Our target is a DUF1877 domain-containing protein from Actinomycetes.

Here is its sequence: MGMTWDGWALTGAEASAVRADPESIWERLNADRTSPSAVDLDKAWHGIHWLLTGDPWTTEGPLASVIFGGEELDGNFGYGPPRLLDPSGVAAIAAALADVDPTTLRARFDPAAMASAEVYPDIWDDADSFAGYLAPNFVAVKEFYRAAAERGQWVLQLLH

And here is the starting minibinder: MSRKHRVFEVKMGEFELENAEKYIELYNKNPGKKKKAARDLLIILFSYSASVIKEVYEALKNGAKVTFRIEGDKVVVEVRD

Predicted starting complex, target first:
Amino acid sequence: MGMTWDGWALTGAEASAVRADPESIWERLNADRTSPSAVDLDKAWHGIHWLLTGDPWTTEGPLASVIFGGEELDGNFGYGPPRLLDPSGVAAIAAALADVDPTTLRARFDPAAMASAEVYPDIWDDADSFAGYLAPNFVAVKEFYRAAAERGQWVLQLLH
Amino acid sequence: MSRKHRVFEVKMGEFELENAEKYIELYNKNPGKKKKAARDLLIILFSYSASVIKEVYEALKNGAKVTFRIEGDKVVVEVRD
């Protein structure tokens, strides 16, 4: 059991439908999330956030918006409301991520600093936590935002 | 110090309150899990108020007395320097 982060790239019609009925997000959580329009970061979200921003809690700038962006919707899923990024926010995120790769993040990876900042779920002293866990999840979310931006899509984020 | 007693109230939904209640109980009653429970509470609170979290996170890191409780549909956080 743990706190997991999911993202969905949505058309304008889909974004309108979710805004009108946030309870429909339960159906998305129960569906197959292996499509290119969805990304499941599992518990990697806080580590990715810290590596991108240097801070466990900042919401400032497009790099913080990767995990904690967008407008709050109604709905209760256990770990905060769903958040919806419009296409301009998605494009800003994709542009900011274009200059970031796993080598950039590896240079910032510091298990002692991450443990001291209390980055969830505190597995960072494991030898494989960067290369086997954070890096592949970052590659997945970077590609997710790039593709969503290319298509002019919205992004729905949820911690649950 | 110049810091004072501060009180924050964060309204949240039913599922979030159920999760928060579990972490508050751990925070209050289990010294070995207190630090982990506080982190998990910060994650829930962060979804509703980033400014409250910066204040509470810094207070916890600096060893201030921080208490959490539920009042109705809110988590109430008190910080005492």

All the structures and binding outcomes you will meet were computed, not measured.

The first step, R39Q/L42F, was predicted to make the binder far less potent at binding the target than the starting design. Both positions sat on the binder's second helix, where R39 had rested against target E118 and Y120, and L42 against target W57. The variant could not be placed reliably on the target, and we cannot say which substitution was responsible.

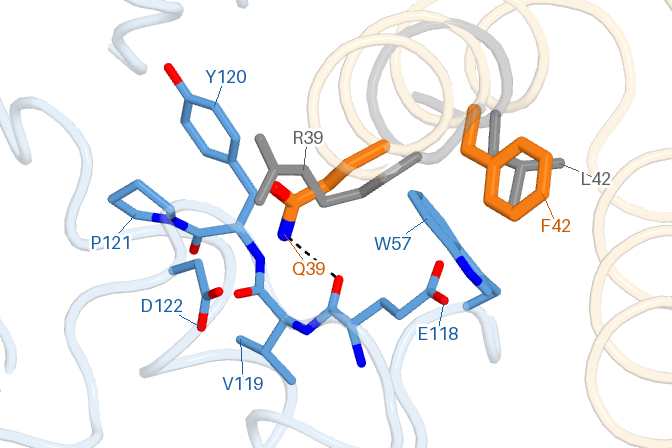
R39Q/L42F near target W57, E118 and Y120, with old side chains in gray, new ones in orange and target residues in blue. Each close-up shows one of several predicted models, with close polar atoms joined by dashes; a bond that most other predictions lack is treated as absent in the text.

Given K35N, on the same helix, predicted binding dropped sharply. The lysine had only grazed target E118, yet with asparagine no convincing complex emerged. Perhaps a positive charge near that glutamate mattered, but so light a contact hardly explains so large a loss.

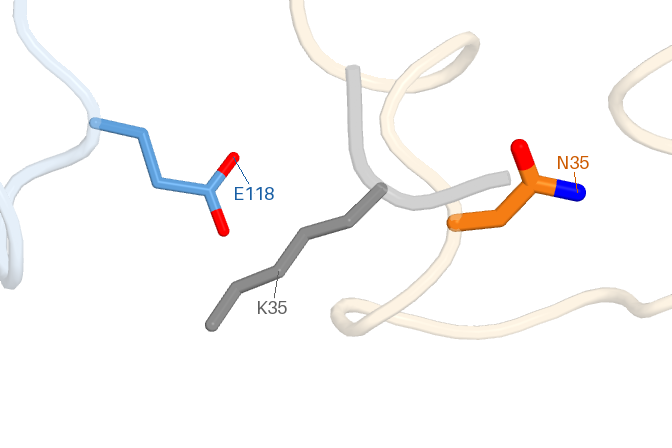
K35N beside target E118.

When introduced into the starting design, R39W/F46M severely impaired modelled binding. Binder F46 had lain against target W57, T59 and F68. This step traded its ring for a flexible chain while putting a bulky, uncharged tryptophan by target E118. Either could have hurt, and the binder's position became too uncertain to tell.

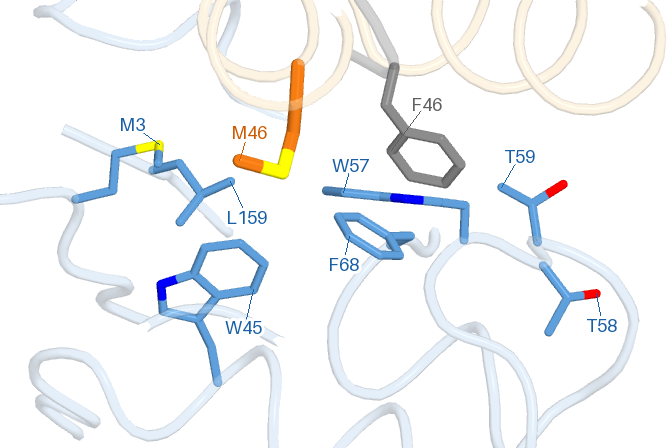
F46M among target W45, W57, T59 and F68.

In comparison to the current lead, still the starting design, the binder carrying Y23R/K61R showed a loss of predicted affinity. Y23, on the binder's first helix, had touched target M3 and hydrogen-bonded to target Y79. K61, on the third helix, had bonded to the backbone of target S116. No dependable structure showed what either arginine did instead.

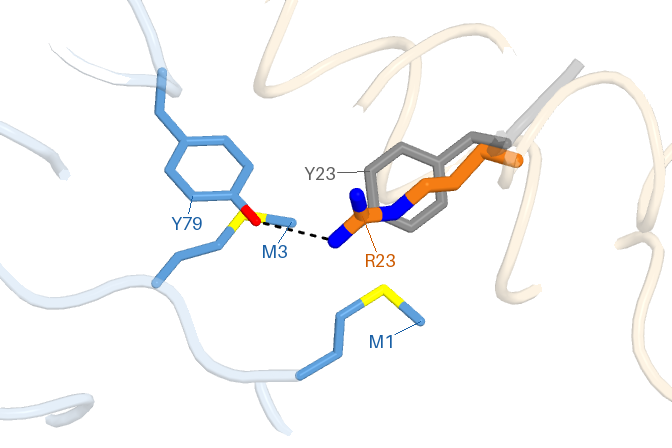
Y23R near target M1, M3 and Y79.

With S47Q in place, computed binding was far stronger than for the current lead. The serine, on the second helix, had hydrogen-bonded to the backbone of target Y79 and, through its own backbone, to target R83. Glutamine kept both bonds and also reached target G80 and L159, so its extra length probably filled space that serine had left empty. Elsewhere, binder Y23 settled against target Y79 and binder K54 gained a salt bridge to target D55, while binder G13 lost its backbone bond to target N76. This design became the current lead.

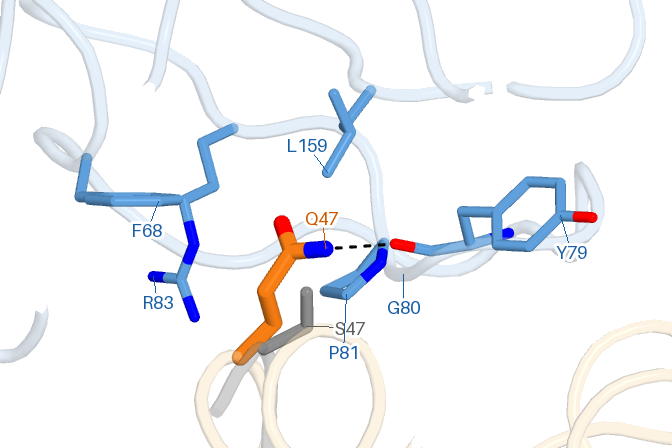
S47Q with target Y79, G80, R83 and L159.

The next step, K54I on the third helix, was expected to leave the binder less potent than that lead. Isoleucine, having no charge, gave up the salt bridge to target D55 and found no lasting contact of its own. The bond from binder K61 to target S116 went too, so the cost may have extended beyond the one charge pair.

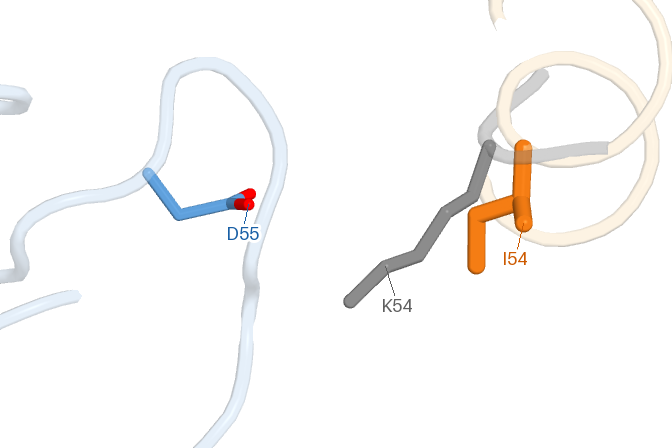
K54I beside target D55.

Given I43Y/Y57V, predicted binding fell far below that of the current lead. Binder I43 had nestled among target M3, W45, W57 and Y120. Binder Y57 had leaned on target P56 and W57 and hydrogen-bonded to the backbone of target A117. Tyrosine may have crowded the first site, and valine may have been too short for the second, but there was no trustworthy complex in which to check.

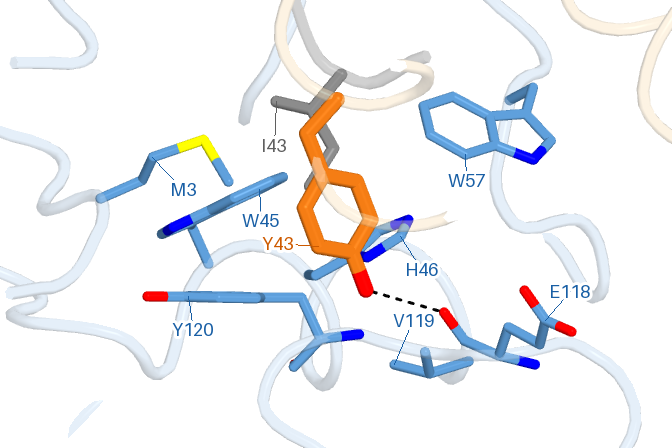
I43Y among target M3, W45, W57 and Y120.

When introduced into the current lead, Y23E had essentially no effect on modelled binding. The tyrosine had contacted target M1, M3 and Y79, whereas glutamate held on to nothing consistently. The salt bridge between binder K54 and target D55 also disappeared. Apparently these contacts could be spared here. With nothing gained, the lead kept its tyrosine.

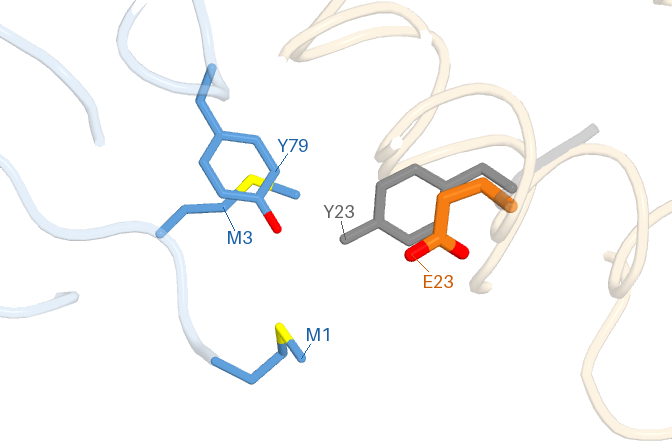
Y23E near target M1, M3 and Y79.

Compared with the current lead, the binder carrying R39I/F46Y showed a large loss of predicted affinity. In the lead, binder R39 had formed a salt bridge to target D122 besides touching E118 and Y120. Isoleucine removed that charge, while tyrosine added a hydroxyl near target W57, T59 and F68, and no clear binding mode remained. Every replacement of R39 so far had fared badly, though always alongside a second substitution.

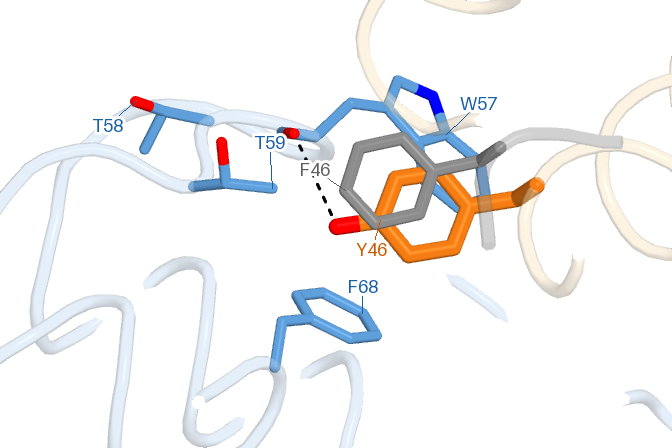
F46Y with target W57, T59 and F68.

With L42N in place, computed binding was weaker than for the current lead. Asparagine still met target W57, but a small polar amide was presumably a poorer partner than leucine for that broad aromatic ring. Binder K54 again lost its salt bridge to target D55.

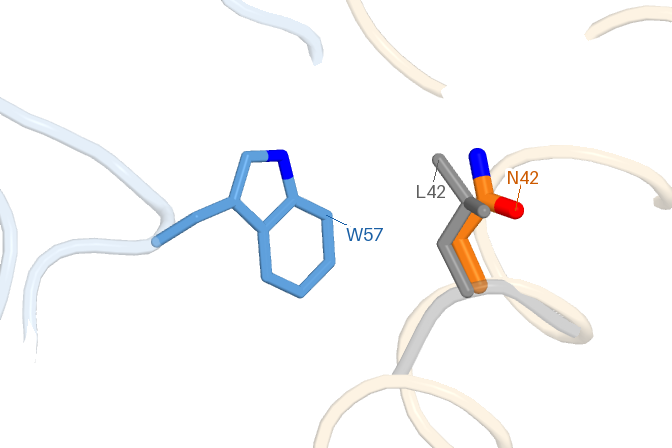
L42N beside target W57.

Then came E16F/L42F, predicted to render the binder far less potent than the current lead. E16, on the binder's first helix, had lain along the target loop from N76 to G80, hydrogen-bonding to the backbone of F77, G78 and G80. A carboxylate suits exposed backbone amides, and a phenyl ring cannot replace those bonds. That is a plausible cause, but the variant had no reliable placement, and L42F, next to target W57, had also been part of the loss in the first step.

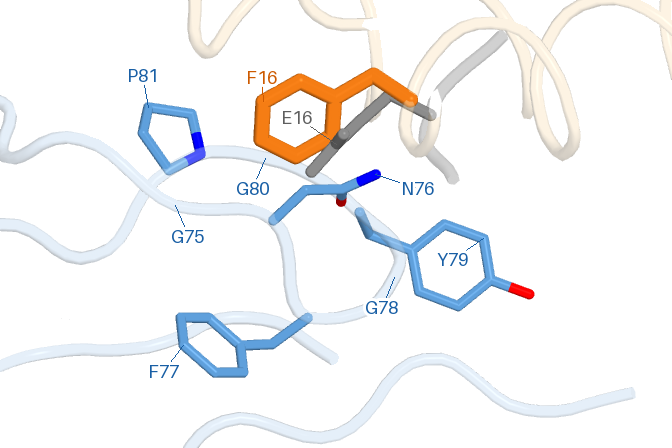
E16F along target residues G75 to P81.

Given F46H, predicted binding rose above that of the current lead. Histidine stayed against target W57 and F68, let go of T59, and added a hydrogen bond to the backbone of W57. The site seemed to reward a compact ring with a well-placed polar atom. The gain came even though binder Q47 lost its bond to target Y79 and binder K54 its bridge to target D55. The current lead now carried S47Q/F46H.

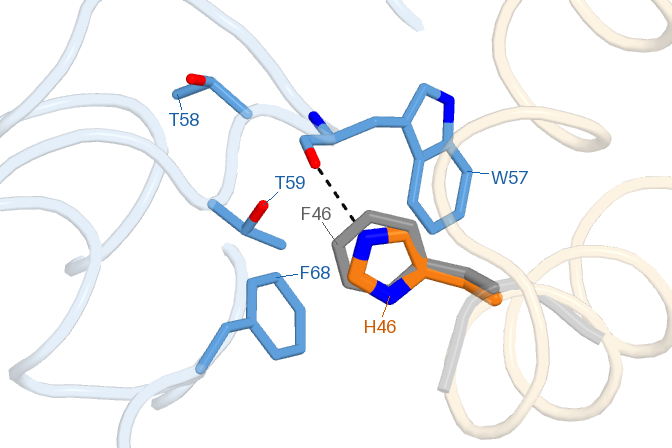
F46H with target W57, T59 and F68.

When introduced into this lead, Y48S/I53M greatly impaired modelled binding. Y48, on the binder's second helix, had covered target G80 and P81, and serine kept no stable contact. On the third helix, methionine touched target W57 as isoleucine had. Binder Q47 picked up contact with target Y79, but binder Y57 lost its bond to target A117. The missing ring is the more visible suspect, although neither substitution was tested alone.

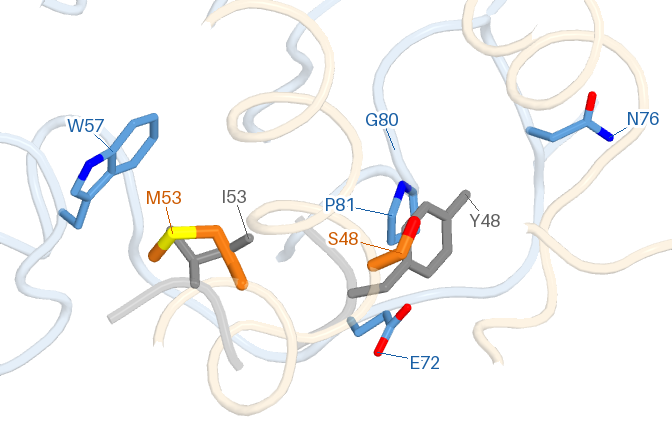
Y48S/I53M near target W57, G80 and P81.

In comparison to the current lead, the binder carrying K35R/I53T showed a gain in predicted affinity. Where lysine had only brushed target E118, arginine lay against it and formed a salt bridge. Threonine preserved the contact with target W57. The new charge pair may explain the gain, which would fit the loss with K35N, but threonine may have contributed too. Both substitutions were carried forward.

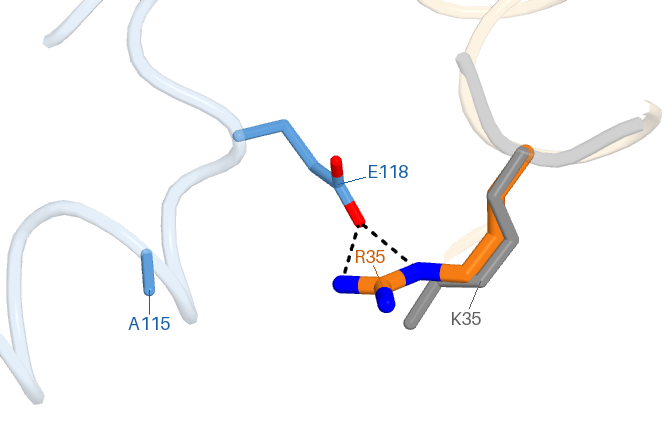
K35R near target A115 and E118.

With E14P in place, on the binder's first helix, computed binding was about the same as for the current lead. Glutamate had scarcely reached target N76. Proline sat against it more fully, but to no evident benefit, so the substitution was not kept.

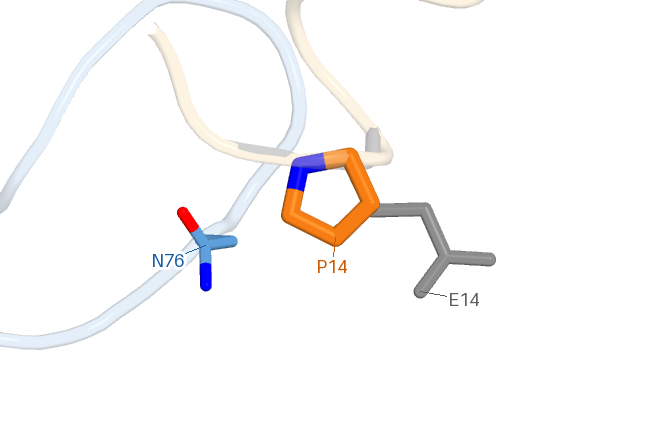
E14P beside target N76.

That left K35R/F46H/S47Q/I53T as the best design, with a confidently modelled interface and far stronger predicted binding than at the start.

Here is its sequence: MSRKHRVFEVKMGEFELENAEKYIELYNKNPGKKRKAARDLLIILHQYSASVTKEVYEALKNGAKVTFRIEGDKVVVEVRD

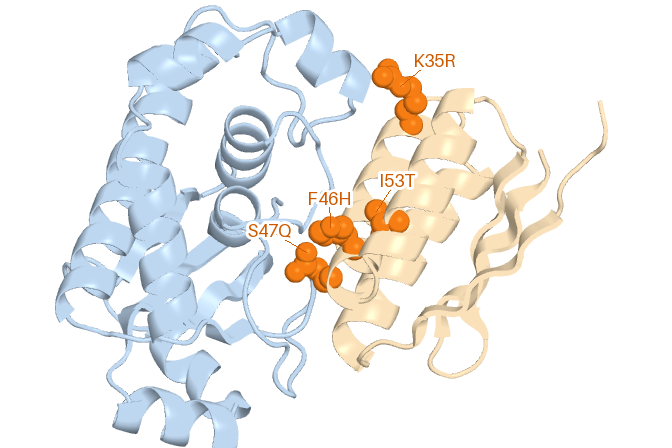
The whole final complex, with the target in pale blue, the binder in pale orange and the side chains of K35R/F46H/S47Q/I53T as orange spheres.

So what did this target want from a binder? The predictions favored a largely hydrophobic patch around target W57, supplied by binder L42, I43 and Y57, with threonine accepted at position 53. The clearest gains came from binder side chains that combined close packing with polar character: histidine at 46, bonding to the target backbone, and glutamine at 47, reaching target G80 and L159.

On evidence mostly from paired substitutions, the predictions also favored glutamate at binder position 16 for the backbone of the target loop, an aromatic ring at 48 over target G80 and P81, and long, positive side chains at 35 and 39 near target E118. Binder positions 14 and 23 each tolerated a substitution.

They argued against asparagine at binder position 35 or 42, and against replacing lysine with isoleucine at 54. More tentatively, they disfavored bulky aromatics at 16, 42 and 43, and small side chains at 48 and 57.